The target is CotJB, a bacterial spore-coat protein, here from Thermoactinomycetaceae. The binder is an antibody Fv, a heavy-chain and a light-chain variable domain, with each chain numbered sequentially from its first residue.

Target sequence: MNPNDYRLLGELQTVDFLLSELQFHLNSHPEDSRAQAQQEEVHQLRRNLKREYDKCIHLLHSAQEQLSMKIDPKDIL
Starting design: VH: EVQLVESGGGLVQPDGSLRLSCAVSGYSFNTLFAMNWIRQTPGKGLEWVASVDADGSTSYNPSVKGRITISRDGSKNTFYLQMNSLRAEDTAVYYCAKQINLIFLRYFYVWGQGTLVTVSS VL: DIQLTQSPSSLSASVGDRVTITCRASKSISEGYSNYLNWYQQKPGRAPKLLIYAASSLQSGVPSRFSGSGSGTDFTLTISSLQPEDFATYYCQQSQSLPLTFGQGTKVEIK

Backbone model:
Amino acid sequence: MNPNDYRLLGELQTVDFLLSELQFHLNSHPEDSRAQAQQEEVHQLRRNLKREYDKCIHLLHSAQEQLSMKIDPKDIL
Amino acid sequence: EVQLVESGGGLVQPDGSLRLSCAVSGYSFNTLFAMNWIRQTPGKGLEWVASVDADGSTSYNPSVKGRITISRDGSKNTFYLQMNSLRAEDTAVYYCAKQINLIFLRYFYVWGQGTLVTVSS
Amino acid sequence: DIQLTQSPSSLSASVGDRVTITCRASKSISEGYSNYLNWYQQKPGRAPKLLIYAASSLQSGVPSRFSGSGSGTDFTLTISSLQPEDFATYYCQQSQSLPLTFGQGTKVEIK
């Protein structure tokens, strides 16, 4: 696993924490149109970040499959 | 819908000073966003000028360091660009831009409409 | 400083044409899985608008005829079928290191 994969997961967790804080605010202040707009903004950010996370995971799985195909079990024994 | 509104542009004499303002909606509730000034000269491209993050950390293009200061007010909803010792090459449209600067996302996704600064003798 | 050189500086094309714009960086702007290259569209009298981030990821609300590719130092923006609303200047921009830098722009004229 690339060290940047842990950083990406951390960034997703940070964004999810912020969304939680925005929701707590909006539960008490549902009329706050600025917070509503920022919640939508942070949701869009999360979608973009998740897309990059999925690309990284897909590339990792593809590399592992290529490596597995190159290893002949007879060569191990 | 995020809005950025620049103001404070105008005509200024060489070696003069000018302060630009950027009013930002929604920014005060999170630390993921940095604010930037980016300028565009007529007939030339875009040049990044300065940034300030939520912690108050600043960064500057070497071309303007020492003459230009980016800051934010205590409410964190208004950002400023203080420009001193202005030169003809500082004539440009100045944009305020909202930036994501994460390891996996690094871009300017919201821009204001710009304010024109003209430095003439 | 990382210089970005776009090619061509301007072009003229017909509606429906495939348009390709290149951006070359003076140093690699890739690290691991990340490509720190973005594309912006700017129409006359307006601010730039983000089209593509991370070299190939399409920003929300951007038509699918726009695509990006590349890694390392060589990147490409493609418009698969040029529309009248696509006349604009296009800029690449790197976020690998400070100072953040833009390409010089590519002006796309329709017809």

The binding effects described here come from structure-based predictions, not from measurements. In the starting model, the binder sits across a largely helical face of CotJB, where target leucines such as Leu18, Leu45 and Leu49 lie among charged and polar residues. The heavy chain's first and third loops cover much of this face. The light chain reaches target Asn48, Glu52 and Lys55 with its second loop and nearby framework, and Cys56 and Leu59 with its first loop.

### Candidate 1: heavy-chain position 109

Heavy-chain Tyr109, in the third loop, hydrogen-bonds to target Glu41 and rests against it. Can you tell me whether lysine in place of Tyr109 improves or worsens predicted binding to the target?

The prediction is that it worsens it, so Tyr109 stays. The model finds no reliable placement for Lys109. Lysine's positive charge could in principle attract Glu41, so the likelier problem is the loss of the aromatic ring.

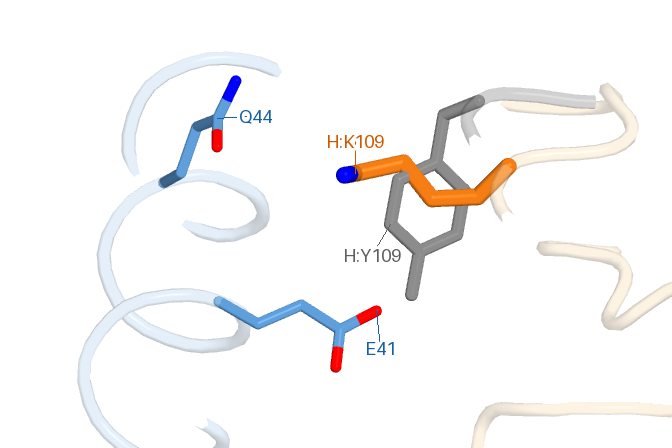
Lysine in place of heavy-chain Tyr109 (old side chain gray, new one orange), near target Glu41 and Gln44 (blue). These views use one predicted model apiece and draw its polar contacts as dashes; the text goes by what most predictions agree on, which may be fewer bonds.

### Candidate 2: light-chain position 59

Light-chain Gln59, in the second loop, hydrogen-bonds to target Asn48. Could you be kind and say whether, after leucine replaces Gln59, the binder is expected to attach better than before?

No, it is predicted to attach less well, and Gln59 is kept. Leu59 has no dependable modelled position. A likely reason is polarity: leucine's side chain cannot form a hydrogen bond with Asn48.

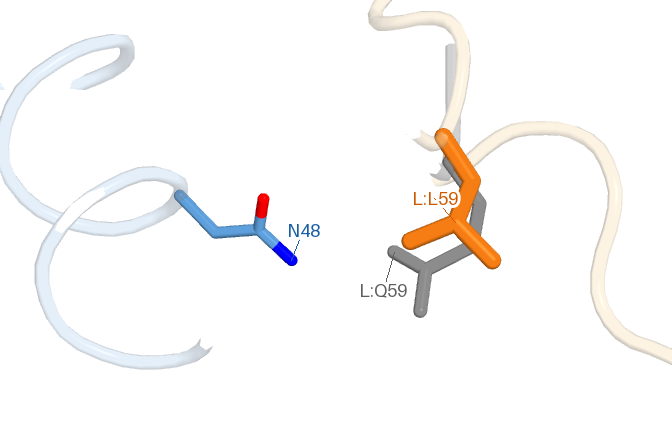
Leucine in place of light-chain Gln59, laid onto the earlier design's pose, near target Asn48.

### Candidate 3: heavy-chain position 30, light-chain positions 58 and 59

Three replacements arrive together: leucine for heavy-chain Asn30, which rests on target Leu18; arginine for light-chain Leu58, whose backbone hydrogen-bonds to target Arg51; and threonine for light-chain Gln59, the partner of Asn48. In which direction do they push predicted binding?

Downward, by a large margin, so none is carried forward. None of the new residues can be placed with confidence, and the trio cannot be untangled. One plausible contributor is charge, since Arg58 would bring a positive group towards Arg51.

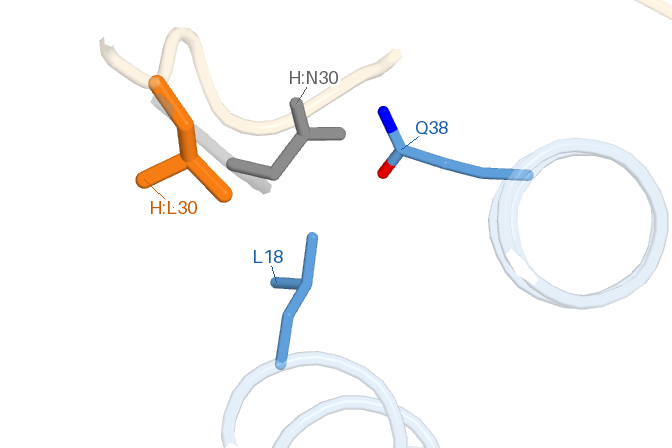
Leucine in place of heavy-chain Asn30, laid onto the earlier design's pose, near target Leu18 and Gln38.

### Candidate 4: heavy-chain position 32

Heavy-chain Leu32, in the first loop, packs against target Val15, Leu18 and Leu45. How should the variant with tyrosine in place of Leu32 be ranked against the current lead in predicted binding?

Above it, so Tyr32 is carried forward. Tyr32 keeps Leu18 and picks up target Thr14, but gives up Val15 and Leu45. Nearby, heavy-chain Phe33 and Asn77 lose contacts, while Tyr27, Phe104 and Tyr107 gain some. Tyrosine's large, partly polar ring may suit this mixed surface better than leucine does.

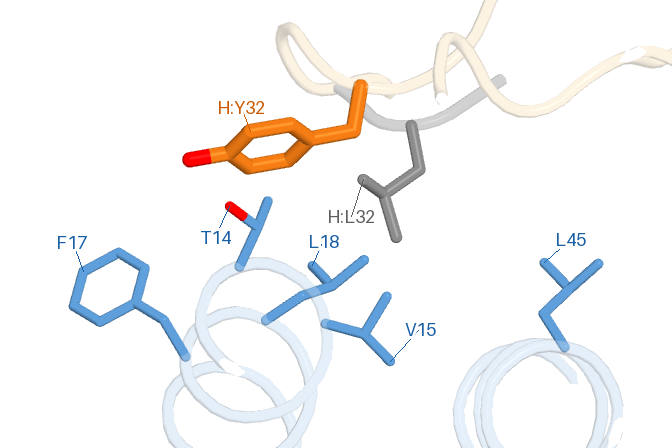
Tyrosine in place of heavy-chain Leu32, near target Thr14, Val15, Phe17, Leu18 and Leu45.

### Candidate 5: heavy-chain positions 26 and 105, light-chain position 34

Glutamate replaces heavy-chain Gly26, which only grazes target Arg34. Phenylalanine replaces heavy-chain Leu105, which packs on target Leu45, Asn48 and Leu49. Tryptophan replaces light-chain Ser34, which lies loosely near target Asn4. How does this variant stack up against the current lead on predicted binding?

Well behind it, so all three are dropped. The model cannot settle any of the new residues. Two of them are much bulkier than what they replace, so crowding is a possible cause, but this candidate alone cannot say which replacement is responsible.

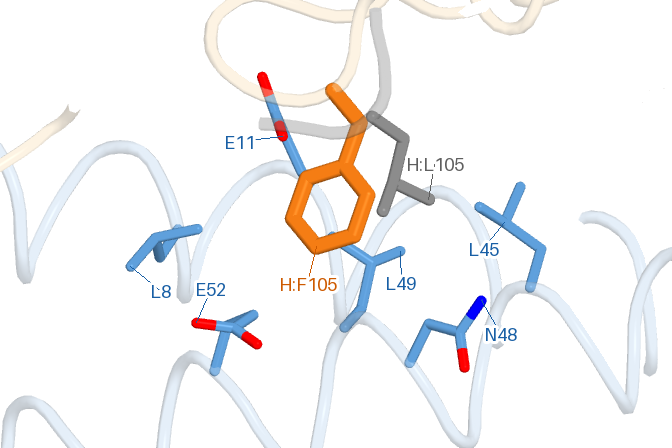
Phenylalanine in place of heavy-chain Leu105, near target Leu8, Glu11, Leu45, Asn48, Leu49 and Glu52.

### Candidate 6: heavy-chain position 26

Now one of those replacements stands alone. Suppose glutamate were introduced in place of heavy-chain Gly26, still just brushing Arg34. What would happen to predicted binding?

It would likely improve, and Glu26 joins the lead. Its backbone now hydrogen-bonds to Arg34. The side chain's negative charge near that positive residue may also help, though no salt bridge is modelled. Elsewhere, heavy-chain Ile103 gains contact with target Glu11, while Phe104 loses its own contact there and Leu105 lets go of Leu45.

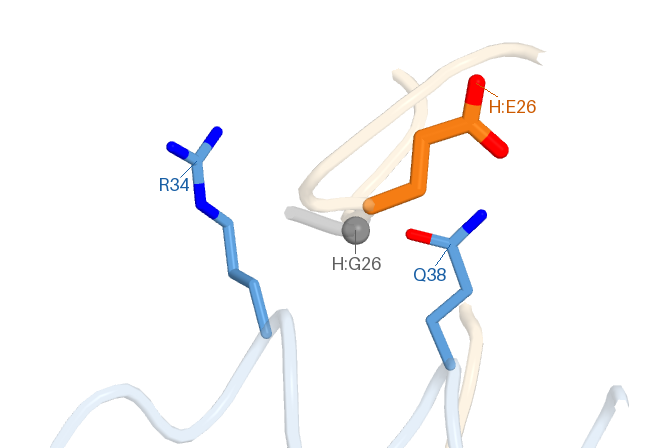
Glutamate in place of heavy-chain Gly26, near target Arg34 and Gln38.

### Candidate 7: heavy-chain position 105

Heavy-chain Leu105 now packs on target Asn48 and Leu49. Can you tell me whether phenylalanine in its place, with nothing else altered, improves or worsens predicted binding?

It is predicted to worsen it greatly, so Leu105 remains. Phe105 has no trustworthy placement. Its larger ring may not fit while the surrounding loop is unchanged.

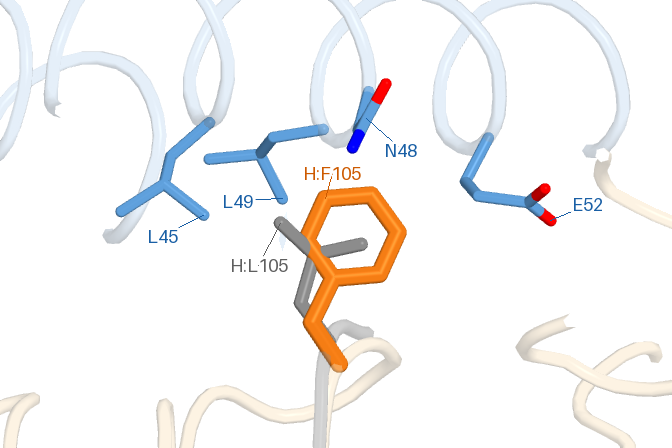
Phenylalanine in place of heavy-chain Leu105, near target Leu45, Asn48, Leu49 and Glu52.

### Candidate 8: heavy-chain positions 100 and 105, light-chain position 34

Proline replaces heavy-chain Ile100, which packs on target Leu45. Phenylalanine again replaces Leu105, on Asn48 and Leu49, and tryptophan again replaces light-chain Ser34, which has no steady contact. Could you be kind and say whether the binder is now expected to attach better than before?

Yes, the prediction is better attachment, and all three are carried forward. Phe105 rests on Leu49 and Glu52, and Trp34 on Leu8 and Glu52, so added aromatic surface is a likely benefit. With Glu26 already in the lead, this design is candidate 5 plus Pro100, so proline makes the difference between those two. The contacts do not explain how: Pro100 touches Leu45 just as Ile100 did.

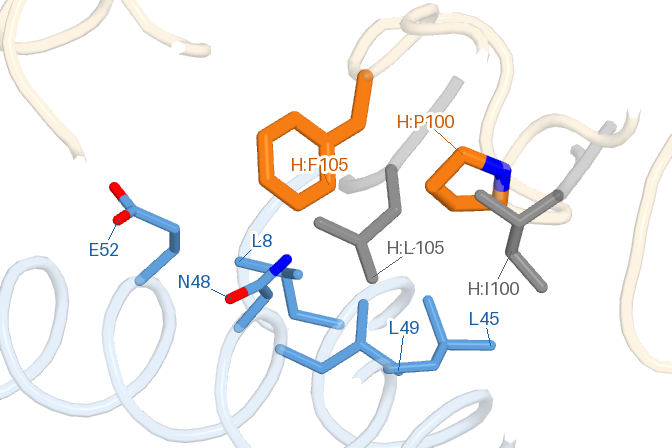
Proline in place of heavy-chain Ile100 and phenylalanine in place of Leu105, near target Leu8, Leu45, Asn48, Leu49 and Glu52.

### Candidate 9: light-chain position 53

Light-chain Tyr53, a framework residue, hydrogen-bonds to target Asn48 and Glu52 and packs on both. In which direction does histidine in place of Tyr53 push predicted binding?

Downward, so Tyr53 stays. His53 still packs on Asn48 and hydrogen-bonds to Glu52, but the other two contacts go. Histidine's smaller ring probably covers less of this patch.

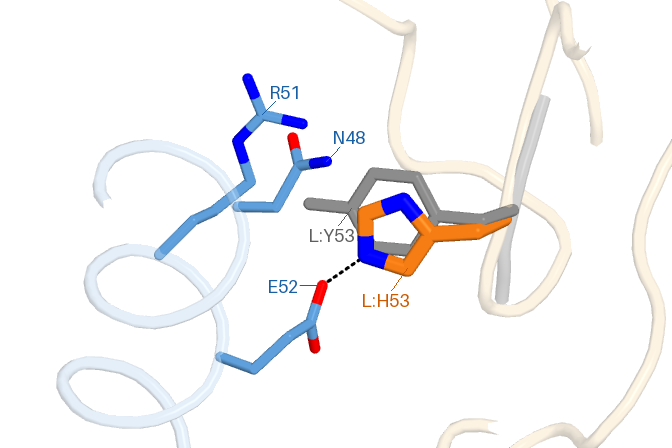
Histidine in place of light-chain Tyr53, near target Asn48, Arg51 and Glu52.

### Candidate 10: heavy-chain positions 30 and 101, light-chain position 33

Serine replaces heavy-chain Asn30, now hydrogen-bonded to target Glu21. Leucine replaces heavy-chain Asn101, hydrogen-bonded to target Glu11. Phenylalanine replaces light-chain Tyr33, which hydrogen-bonds to target Asp5 and packs on Cys56 and Leu59. How should this variant be ranked against the current lead in predicted binding?

Below it, so none is kept. Ser30 sits only loosely near Leu18 and Glu21, Leu101 packs on Glu11, and Phe33 packs on Cys56, Leu59 and Leu60. All three hydrogen bonds to acidic target residues are gone, a likely shared cause, though their separate weights are unknown.

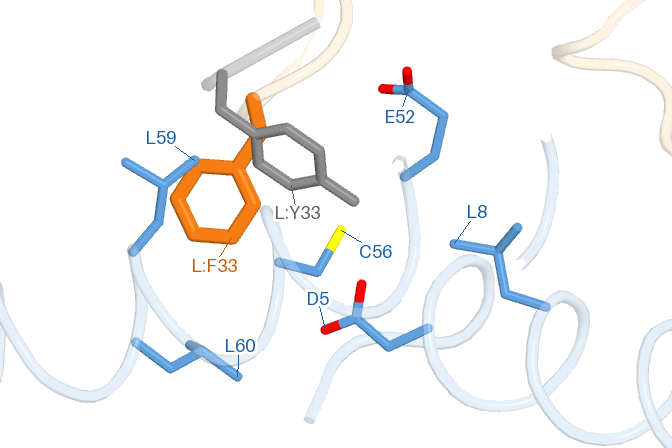
Phenylalanine in place of light-chain Tyr33, near target Asp5, Leu8, Glu52, Cys56, Leu59 and Leu60.

### Candidate 11: light-chain position 57

Light-chain Ser57, in the second loop, hydrogen-bonds to target Glu52 and Lys55. How does the variant with threonine in place of Ser57 stack up against the current lead on predicted binding?

Behind it, so Ser57 stays. Thr57 packs on target Arg51 instead, and light-chain Tyr33 loses its hydrogen bond to Asp5. Threonine keeps the hydroxyl, so its extra bulk is the more likely trouble.

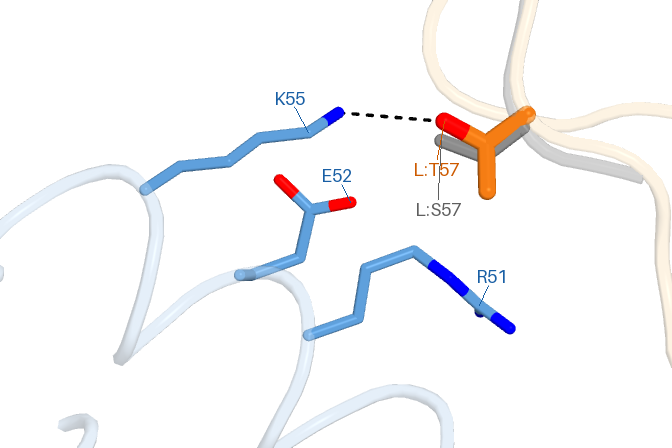
Threonine in place of light-chain Ser57, near target Arg51, Glu52 and Lys55.

### Candidate 12: light-chain position 33

Light-chain Tyr33 bonds to Asp5 and packs on Cys56 and Leu59. Suppose arginine were introduced in its place. What would happen to predicted binding?

It would probably weaken a great deal, so Tyr33 is retained. Arg33 forms modelled salt bridges with Asp5 and Glu52 and a hydrogen bond to the backbone of Glu52, yet its packing on Cys56 and Leu59 disappears. Heavy-chain Glu26 also loses its contacts with Arg34 and Gln38. The new charge pairs apparently do not make up for the lost aromatic packing.

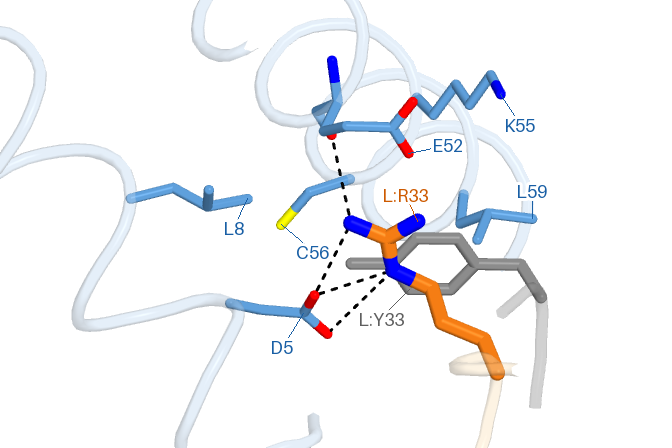
Arginine in place of light-chain Tyr33, near target Asp5, Leu8, Glu52, Lys55, Cys56 and Leu59.

### Candidate 13: heavy-chain positions 27 and 32, light-chain position 33

Arginine replaces heavy-chain Tyr27, which packs on target Leu22, His25 and Ala35 and hydrogen-bonds to His25. Serine replaces heavy-chain Tyr32, which packs on Leu18, Glu41, Val42 and Leu45 and hydrogen-bonds to Glu41. Leucine replaces light-chain Tyr33, on Asp5, Cys56 and Leu59. Can you tell me whether this trio improves or worsens predicted binding?

It is predicted to worsen it severely, and the lead stands unchanged. None of the three newcomers has a dependable position. Losing three aromatic rings at once is a plausible cause, but no single replacement can be blamed.

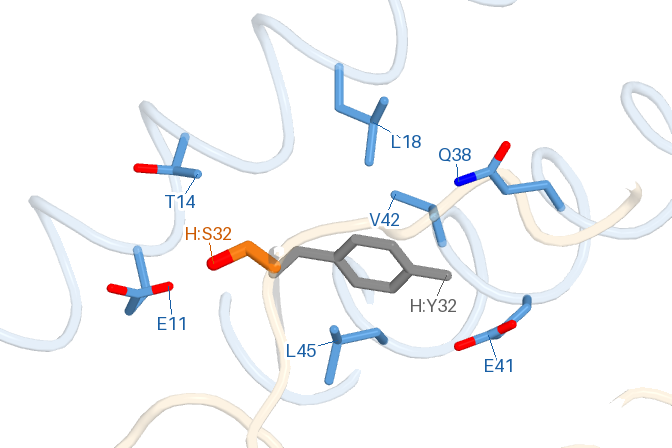
Serine in place of heavy-chain Tyr32, laid onto the earlier design's pose, near target Glu11, Thr14, Leu18, Gln38, Glu41, Val42 and Leu45.

### Candidate 14: heavy-chain positions 26, 28 and 32

Glycine replaces heavy-chain Glu26, whose backbone bonds to Arg34 and which packs on Gln38 with Glu41 uncomfortably close. Valine replaces Ser28, which hydrogen-bonds to Glu21 and, through its backbone, to Gln38. Isoleucine replaces Tyr32, with its contacts to Leu18, Glu41, Val42 and Leu45. Could you be kind and say whether the binder is now expected to attach better?

No, far less well by prediction, so all three are rejected. Gly26 touches its neighbors only lightly, Val28 keeps just the backbone bond, and Ile32 holds on to Leu18 alone. Reduced polarity and lost aromatic surface probably both contribute, in unknown shares.

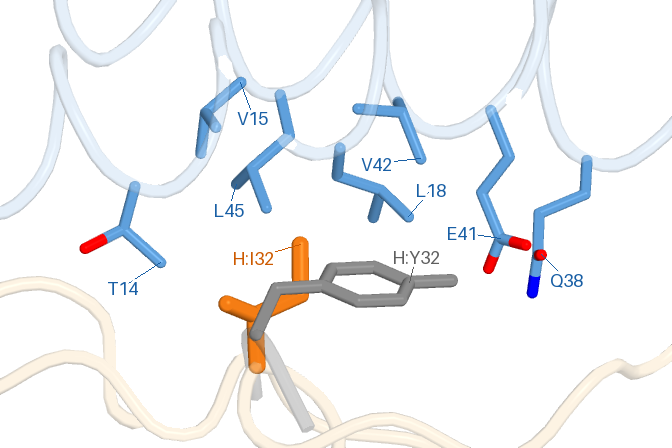
Isoleucine in place of heavy-chain Tyr32, near target Thr14, Val15, Leu18, Gln38, Glu41, Val42 and Leu45.

### Candidate 15: light-chain position 53

Light-chain Tyr53 still bonds to and packs on both Asn48 and Glu52. In which direction does phenylalanine, the same ring without the hydroxyl, push predicted binding?

Downward, and strongly, so Tyr53 stays. Phe53 still packs on both target residues but hydrogen-bonds to neither, which suggests that the hydroxyl matters here. Heavy-chain Phe104 also loses contact with Leu8.

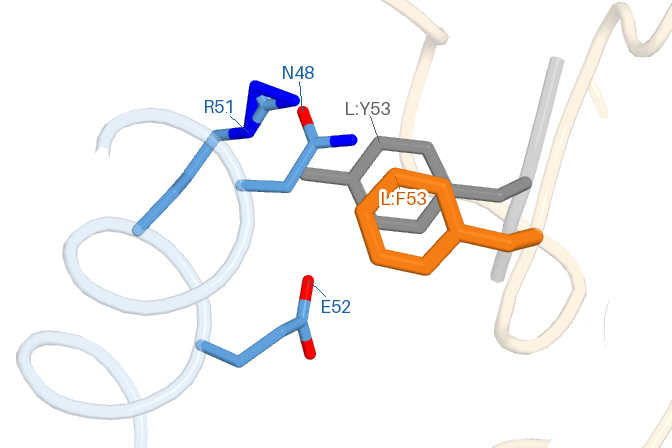
Phenylalanine in place of light-chain Tyr53, near target Asn48, Arg51 and Glu52.

### The design that leads at the end

The overall best is candidate 8. It carries Glu26, Tyr32, Pro100 and Phe105 in the heavy chain and Trp34 in the light chain, and it is predicted to bind far better than the starting design. Confidence in its modelled interface is moderate.

Final design: VH: EVQLVESGGGLVQPDGSLRLSCAVSEYSFNTYFAMNWIRQTPGKGLEWVASVDADGSTSYNPSVKGRITISRDGSKNTFYLQMNSLRAEDTAVYYCAKQPNLIFFRYFYVWGQGTLVTVSS VL: DIQLTQSPSSLSASVGDRVTITCRASKSISEGYWNYLNWYQQKPGRAPKLLIYAASSLQSGVPSRFSGSGSGTDFTLTISSLQPEDFATYYCQQSQSLPLTFGQGTKVEIK

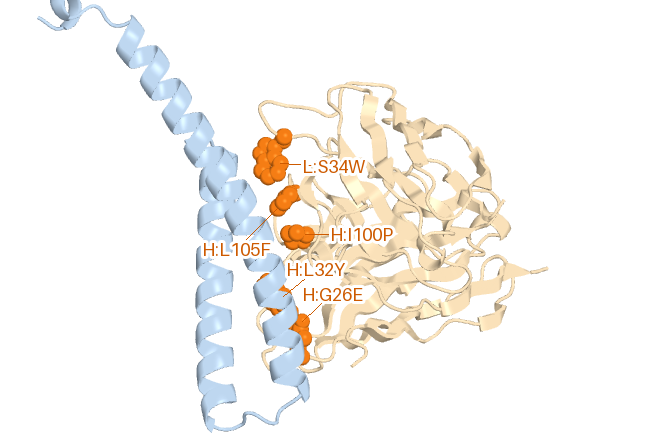
The whole final complex, with the target pale blue, the binder pale orange, and side chains that differ from the start shown as orange spheres.

### What this target wants from a binder

The predictions favor aromatic side chains that can also hydrogen-bond. Tyrosine does well at heavy-chain 32 and 109, around target Glu41, and at light-chain 53, where either losing the hydroxyl or shrinking the ring is costly. Light-chain 33 also favors tyrosine: arginine alone fails there, while phenylalanine and leucine were tried only alongside other changes.

Small or polar residues suit the light chain's second loop: Ser57 for Glu52 and Lys55, and Gln59 for Asn48. Glutamate is favored at heavy-chain 26, near Arg34, despite the nearby Glu41.

Bulk needs the right setting. Phe105 is predicted to help only together with Pro100 and Trp34, so the three are best treated as a set. Things to avoid are greasy replacements for hydrogen-bonding residues, extra size in tight spots, and trading aromatic packing for charge alone.